# Reading a Glycine-Rich Surface with a Minibinder

Glycine, the residue with no side chain, gives this site its character. It recurs along the strands of our target, a YmaF family protein from Eubacteriales, leaving stretches of backbone uncovered. What should a 92-residue helical minibinder put against such a surface?

The target sequence, possibly one domain of the protein: MPKHSHSYSGATTYNQGHIHHYGGITSKAQSGVPHNHGMRGITTFNDGHEHNYVTETSPAIDLPDGRHYHSFRTRVEFEDGHIHYMSGYTSAD

The starting binder: RNPSDLDPDDLDDVSRFNRAIMRLLDKAMTMRSAGEFAAAIRRDPILAAYLDLVVEELERMVANARRTGEERTKGNIYRVAREWLDAWRASR

Folding the sequences together gives this model.
Amino acid sequence: MPKHSHSYSGATTYNQGHIHHYGGITSKAQSGVPHNHGMRGITTFNDGHEHNYVTETSPAIDLPDGRHYHSFRTRVEFEDGHIHYMSGYTSAD
Amino acid sequence: RNPSDLDPDDLDDVSRFNRAIMRLLDKAMTMRSAGEFAAAIRRDPILAAYLDLVVEELERMVANARRTGEERTKGNIYRVAREWLDAWRASR
Repeated sequence: MPKHSHSYSGATTYNQGHIHHYGGITSKAQSGVPHNHGMRGITTFNDGHEHNYVTETSPAIDLPDGRHYHSFRTRVEFEDGHIHYMSGYTSAD
Repeated sequence: RNPSDLDPDDLDDVSRFNRAIMRLLDKAMTMRSAGEFAAAIRRDPILAAYLDLVVEELERMVANARRTGEERTKGNIYRVAREWLDAWRASR
């Protein structure tokens, strides 16, 4: 079974008068078996700073057509005296 | 590290790639023209080294935002990314 990854994107929660955007690819995981993916990166620069993040997605959520996606929910790393939360869904694969 | 050596199983490599994507979006939000964008790429060796992969991934991000309706609800960032991707491909 080949390995695969997903794309993701979104906006953080509002805090301290602003939001950030985020996006990228997940790490690869084995197709066709129970799996999660790693997510690591930075947000866009806004309000004079950016936030790093690292997390892991949910297990695969199956679609009726045989594809799957994942959910994620995490806090970005503390920076500039505050945090934001990021949550959403990856692309289907 | 050379982008052609990117290992998607390595989370640090994935993080560098994702950082390059975010820096491209930040530049796109501040640039006024494709010429200004090209000049900025020439001055950023990390972005320049990742460029082909970053452009491909920006395309996927825009497609995903369009599919989920996020392009309409999450502001202009994905529209700006799409416009710059179109201009960049036309300039090749």

Every structure here is computed, and every effect on binding is judged from a prediction model's assessment of the interface, with nothing measured. Each mutant is built on and compared with the baseline, the best design so far.

## 1. Val14Thr/Asn18Phe

In binder helix 1, Val14 rests on target Ile25. Nearby Asn18 lies over target Gly24 and hydrogen-bonds to target Tyr8 and the backbones of Ile25 and Arg40. What does Val14Thr/Asn18Phe do?

Predicted affinity is far lower, and no reliable binding arrangement emerges. Phenylalanine cannot make those hydrogen bonds, a plausible cause, though the threonine may contribute.

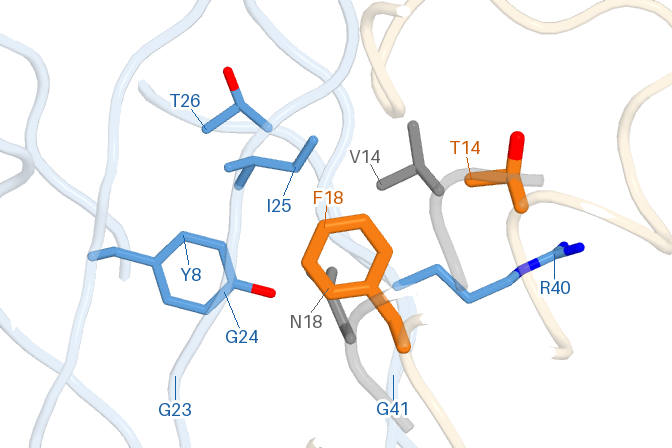
Val14Thr/Asn18Phe laid onto the baseline pose, with old side chains gray, new ones orange, and target residues including Tyr8, Ile25 and Arg40 blue. In every panel, a dashed line is a polar contact in that particular model; the text counts only contacts that most of the models share.

## 2. Ile21Asn

Binder Ile21, also in helix 1, only grazes target Gly24. Does Ile21Asn make a difference?

It gives much lower predicted affinity, and the binder cannot be placed with confidence. So slight a contact does not explain this. Perhaps isoleucine supports the binder's own hydrophobic packing.

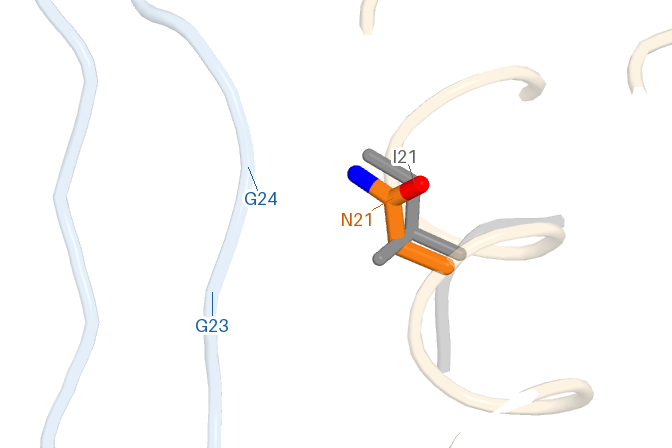
Ile21Asn beside target Gly23 and Gly24.

## 3. Asp26Tyr

Farther along helix 1, binder Asp26 touches target Thr44 and Phe45 and hydrogen-bonds to the latter's backbone. How does Asp26Tyr fare?

Predicted affinity is lower. The tyrosine keeps only the Phe45 contact, while binder Arg60 gains a hydrogen bond to target Ser7. The rigid ring may fit this target loop less well than aspartate.

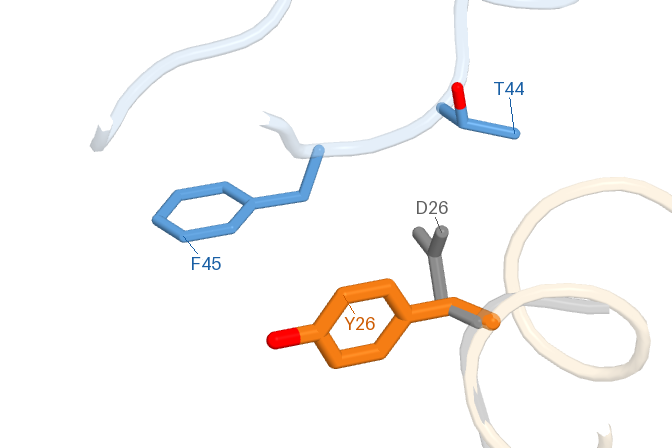
Asp26Tyr with target Thr44 and Phe45.

## 4. Arg19Ser

Binder Arg19, in helix 1, leans on target Ile42 and hydrogen-bonds to target Asn52. What happens when Arg19Ser shortens it?

Predicted affinity is about the same, so the baseline stays. Serine still touches Ile42, and the lost bond to Asn52 seems to be worth little.

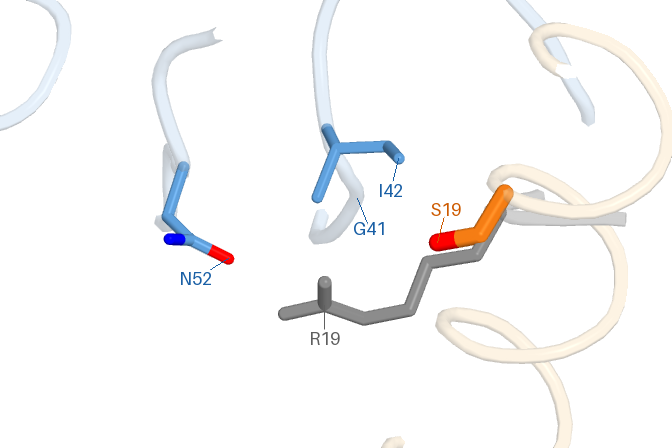
Arg19Ser near target Gly41, Ile42 and Asn52.

## 5. Asn18Ile/Ile77Leu

Binder Asn18 bridges two target strands, and Ile77, in helix 6, contacts target His21. What should we expect from Asn18Ile/Ile77Leu?

The result is far lower predicted affinity, without a dependable model of the complex. Isoleucine has no polar side-chain group to offer the target backbone, which may matter more than the conservative leucine change, but the two are not separated.

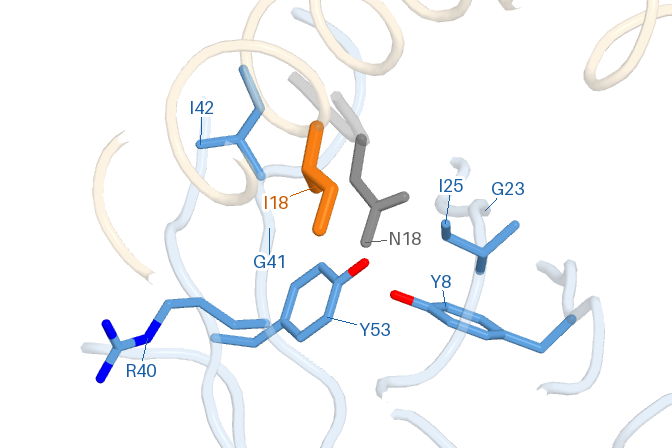
Asn18Ile overlaid on the baseline pose, with target Tyr8, Ile25 and Arg40.

## 6. Asn18Asp/Glu57Asn

Binder Glu57, in helix 4, hydrogen-bonds to target Ser7 and touches target Ile25. Asn18Asp/Glu57Asn removes its charge and puts one on the bridging binder residue 18. How does that trade work out?

Predicted affinity is much lower, and the binder's placement becomes uncertain. Aspartate keeps asparagine's shape but cannot donate a hydrogen bond, a likely liability, although the second change could share the blame.

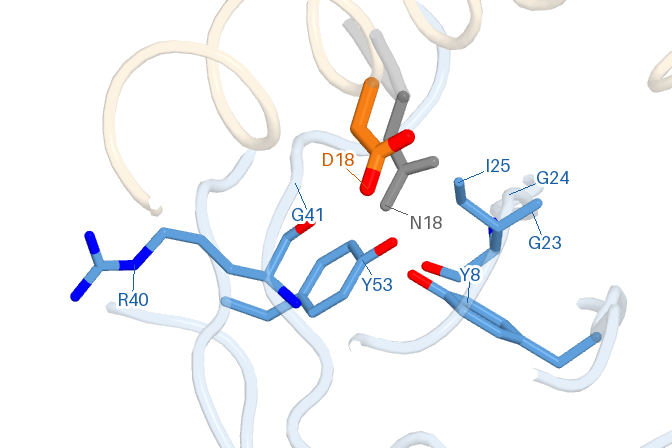
Asn18Asp overlaid on the baseline pose, with target Tyr8, Gly24, Ile25 and Arg40.

## 7. Glu57Phe

Glu57Phe replaces that same binder glutamate, beside target Ser7 and Ile25, with an aromatic ring. Which way does the prediction move?

Toward higher predicted affinity, and this mutant becomes the baseline. The ring lies on target Ser9, Gly23 and Gly24, while binder Arg60 gains a hydrogen bond to target Ser91 and a few other contacts lapse. The glycines probably leave a flat patch that a ring covers well.

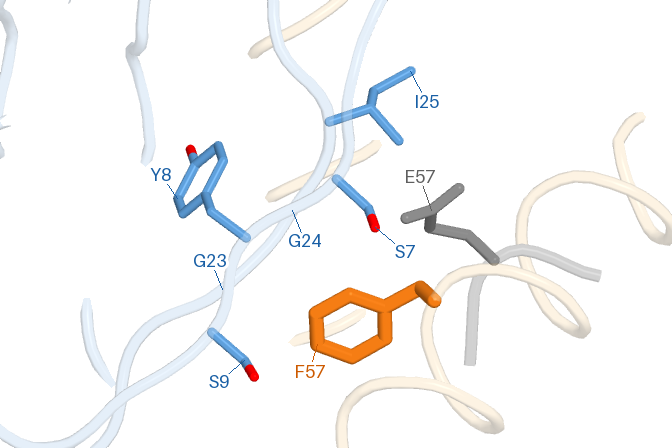
Glu57Phe with target Ser7, Ser9, Gly23, Gly24 and Ile25.

## 8. Ser15Glu

Binder Ser15, in helix 1, sits against target Arg40. What does Ser15Glu do by bringing in the opposite charge?

Predicted affinity comes out lower. A salt bridge to Arg40 forms, but neighboring binder residues lose packing against target Lys3, Ser27 and Met39. Accommodating the longer side chain may cost more than the charge pair returns.

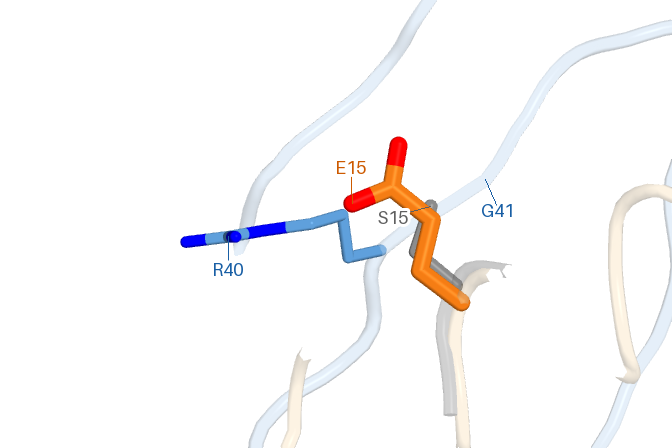
Ser15Glu beside target Arg40 and Gly41.

## 9. Arg19Ile/Leu53Asp

Binder Arg19 contacts target Ile42 and Asn52, while Leu53, in helix 4, just brushes target Ile25. Where does Arg19Ile/Leu53Asp take us?

To lower predicted affinity. Neither new residue holds a consistent target contact, the binder shifts, and its Pro8 leaves target Lys28. Since serine was tolerated at binder position 19, the cause may be isoleucine's branching or a charge replacing the hydrophobic leucine.

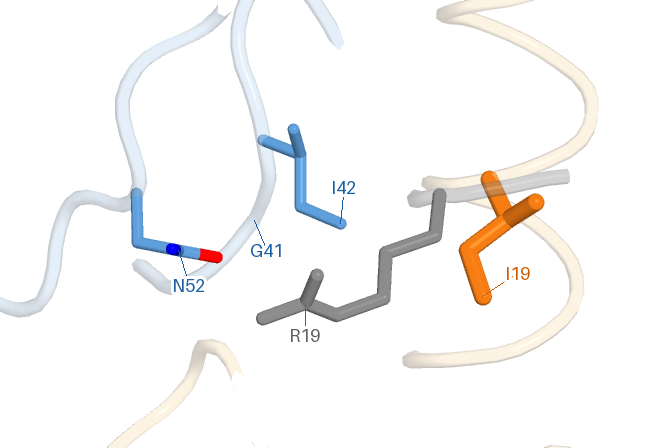
Arg19Ile near target Gly41, Ile42 and Asn52.

## 10. Asn18Phe/Phe57Met

Asn18Phe/Phe57Met puts a ring at the binder's strand-bridging position and removes the one covering target Ser9, Gly23 and Gly24. What comes of moving the ring?

Predicted affinity is far lower, with no trustworthy pose. The changes are confounded, but lost hydrogen bonds at binder position 18 would again fit.

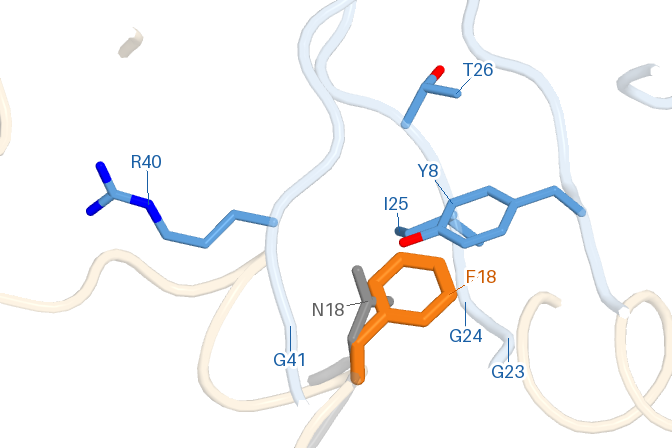
Asn18Phe overlaid on the baseline pose, with target Tyr8, Gly24, Ile25 and Arg40.

## 11. Met22Ala/Arg60Phe

Binder Met22, in helix 1, touches target Tyr22, Gly23, Ile42 and Thr43. Binder Arg60, in helix 4, hydrogen-bonds to target Ser7 and Ser91. What is the net effect of Met22Ala/Arg60Phe?

Predicted affinity is far higher, and both changes enter the baseline. Alanine keeps only Ile42, while phenylalanine spreads over target Ser7, Tyr8, Thr90 and Ser91. Binder Leu25, Asn64 and Glu70 also gain contacts. The ring may supply broad packing while alanine lets helix 1 settle, but neither can be credited alone.

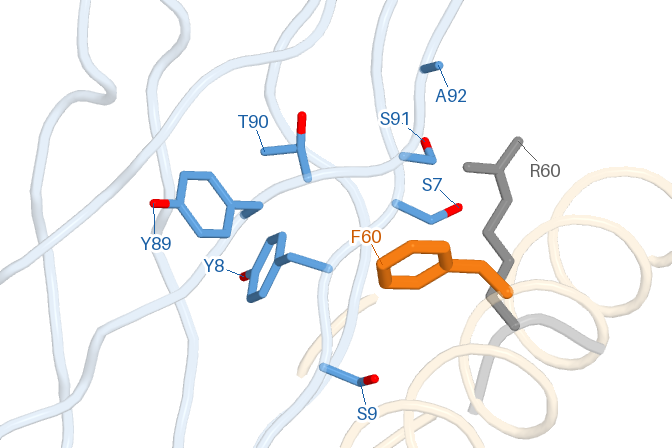
Arg60Phe with target Ser7, Tyr8, Thr90 and Ser91.

## 12. Asp9Arg/Asn18Gln

Asp9, in a binder loop, forms a salt bridge with target Lys3. Asp9Arg/Asn18Gln reverses that charge and lengthens the strand-bridging side chain by one carbon. How does the interface respond?

With much lower predicted affinity. Glutamine keeps all of asparagine's contacts, but arginine finds no stable partner and binder Pro8 loses target Lys28. Missing bonds at binder position 18 cannot be the explanation here. Repulsion from Lys3 or strain from the longer amide could be.

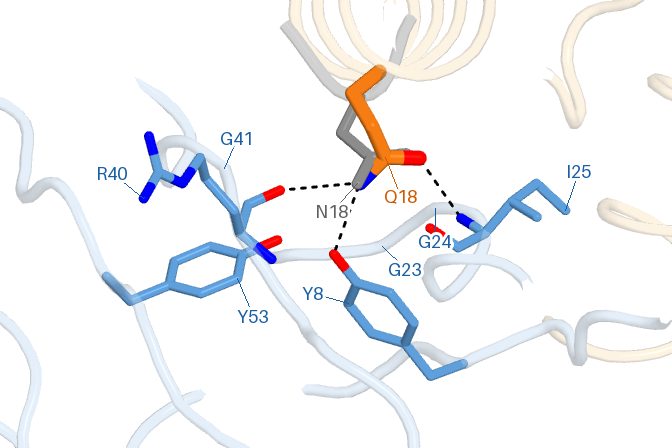
Asn18Gln among target Tyr8, Gly24, Ile25 and Arg40.

## 13. Pro8Tyr/Phe57Tyr

Binder Pro8, in that loop, touches target Lys28 and shares a backbone hydrogen bond with it. Binder Phe57 covers target Ser9, Gly23 and Gly24. What follows from Pro8Tyr/Phe57Tyr?

Predicted affinity hardly moves, and neither change is kept. Binder Tyr57 still covers both glycines. The loop tyrosine makes no lasting contact, but binder Asp10 now bonds to the Lys28 backbone, which may compensate.

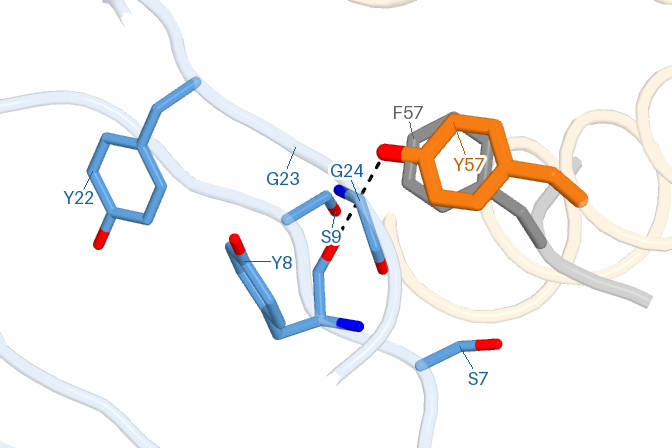
Phe57Tyr with target Ser9, Gly23 and Gly24.

## 14. Pro8Leu/Lys74Tyr

Binder Pro8 holds target Lys28, whereas Lys74, in helix 5, scarcely reaches target Ile19. What about Pro8Leu/Lys74Tyr?

This pair has higher predicted affinity and becomes the baseline. Leucine preserves proline's contacts. Tyrosine lies against target Gly10 and His21 and hydrogen-bonds to the Gly10 backbone. Binder Thr73 gains a bond to His21, while binder Asn64 and Glu70 lose contacts. Another ring on uncovered backbone is a plausible explanation, though it is not tested alone.

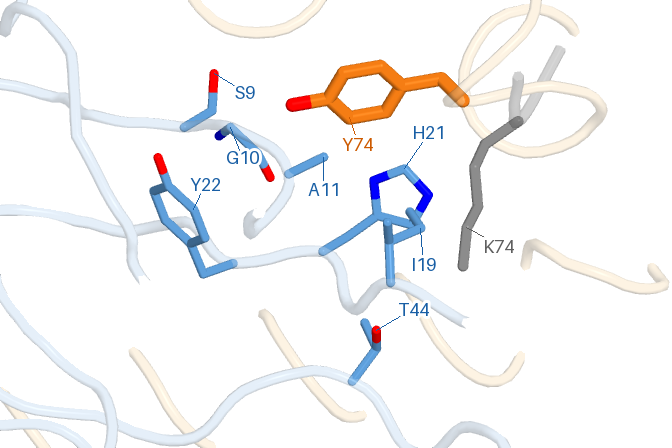
Lys74Tyr near target Gly10, Ile19 and His21.

## 15. Leu11Arg/Asp26Arg

In helix 1, binder Leu11 contacts target Gly38, Met39 and Arg40, and binder Asp26 meets target Thr44 and Phe45. How does Leu11Arg/Asp26Arg compare?

Predicted affinity is essentially unchanged, and the baseline stands. Binder Arg11 sits near the like charge of target Arg40, and binder Arg26 keeps its packing without the backbone bond. A new salt bridge from binder Asp9 to target Lys28 may offset this, but the contacts explain the result poorly.

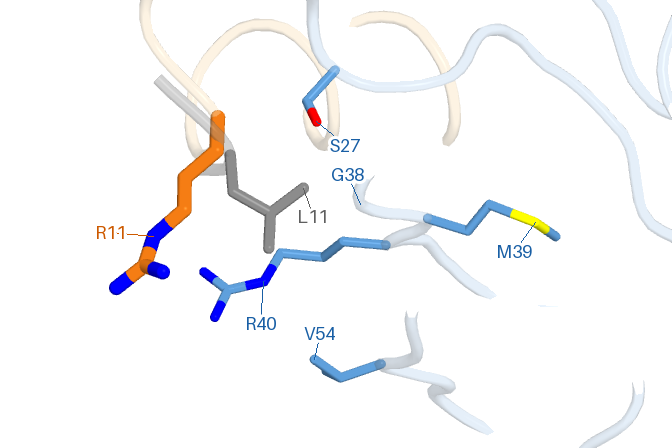
Leu11Arg beside target Gly38, Met39 and Arg40.

## 16. Asn18Thr/Arg19Phe

Binder Asn18 bonds to target Tyr8, Ile25 and Arg40, and its neighbor Arg19 reaches target Ile42 and Asn52. What does Asn18Thr/Arg19Phe bring?

Far lower predicted affinity. Threonine touches only target Gly41, phenylalanine keeps Ile42, and the binder loop loses its bonds to target Lys3 and Lys28. Threonine is probably too short to span the strands, though the ring may also contribute.

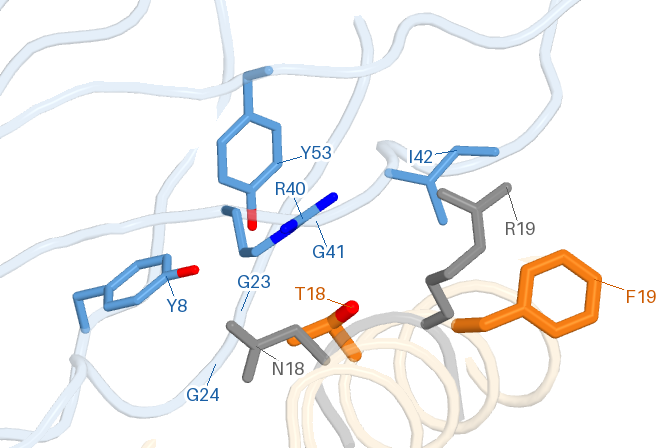
Asn18Thr/Arg19Phe with target Tyr8, Arg40, Gly41 and Ile42.

## 17. Leu11Tyr/Ala22Leu

Binder Leu11 lies along target Gly38 to Arg40, and binder Ala22 touches target Ile42. What happens when Leu11Tyr/Ala22Leu enlarges both?

Predicted affinity is lower. Tyrosine adds hydrogen bonds to target Met39 and Arg40, and leucine adds target Gly23, Thr43 and Thr44. Binder Leu8 loses target Lys28, but that also happens in mutant 15 without a net penalty. The extra bulk may seat helix 1 less comfortably.

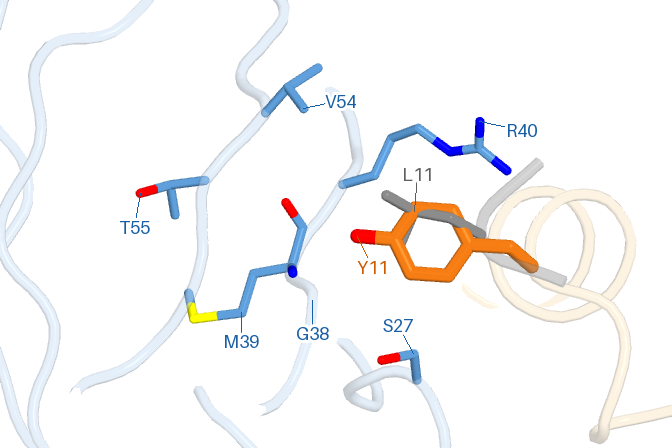
Leu11Tyr with target Ser27, Gly38, Met39 and Arg40.

## 18. Leu8Met/Asp9Ser

In the binder loop, Leu8 pairs with the backbone of target Lys28, and Asp9 with the charge of target Lys3. Does Leu8Met/Asp9Ser shift the balance?

Predicted affinity stays about level, so the baseline is retained. Methionine keeps the backbone bond and adds target Ile25, while serine makes only glancing contacts. The salt bridge appears dispensable, or else the methionine makes up for it.

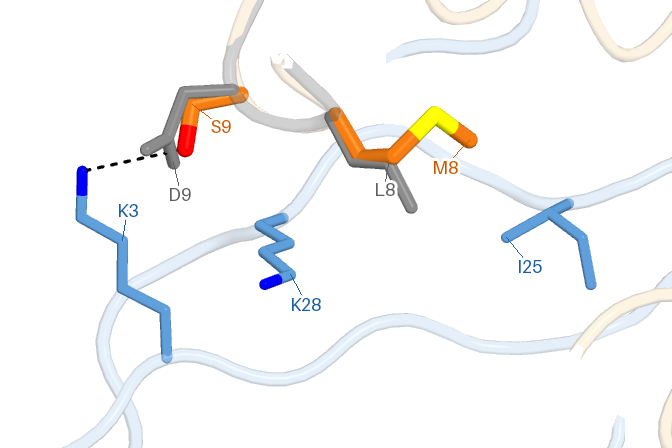
Leu8Met/Asp9Ser near target Lys3, Ile25 and Lys28.

## What does this target want?

The best design is mutant 14, carrying Pro8Leu/Met22Ala/Glu57Phe/Arg60Phe/Lys74Tyr. Its predicted affinity is far higher than the starting binder's, and its interface is modelled with confidence.

Its sequence: RNPSDLDLDDLDDVSRFNRAIARLLDKAMTMRSAGEFAAAIRRDPILAAYLDLVVEFLEFMVANARRTGEERTYGNIYRVAREWLDAWRASR

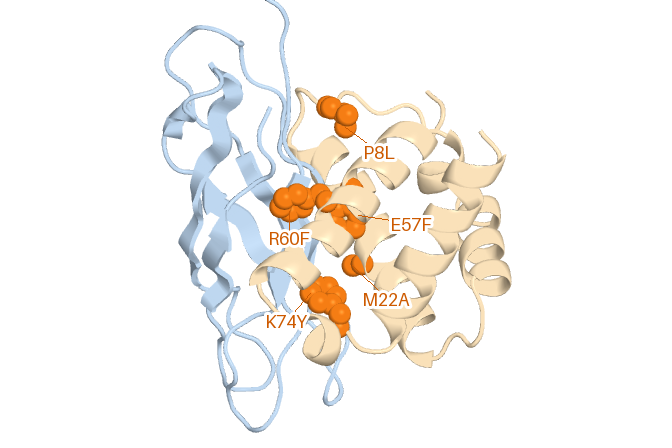
The whole final complex, with the target pale blue, the binder pale orange and side chains that differ from the start as orange spheres.

The predictions favor aromatic rings over the target's small residues: binder Phe57 on target Gly23 and Gly24, binder Phe60 by target Ser7 and Ser91, and binder Tyr74 on target Gly10 and His21. Only the first shows its benefit in isolation.

In binder helix 1, they favor Asn18, whose amide links two target strands. Every mutant replacing it has far lower predicted affinity, although each carries a second change. Around it they favor hydrophobic Ile21, small Ser15, probably small Ala22, and aspartate over tyrosine at position 26. Binder positions 8, 9, 11 and 19 accept some substitutions.

They argue against making binder Ile21 polar and, less certainly, against aspartate at binder position 53 or arginine at 9. They also discourage enlarging helix 1 residues just to collect contacts, since an added salt bridge or hydrogen bond there can come with lower predicted affinity.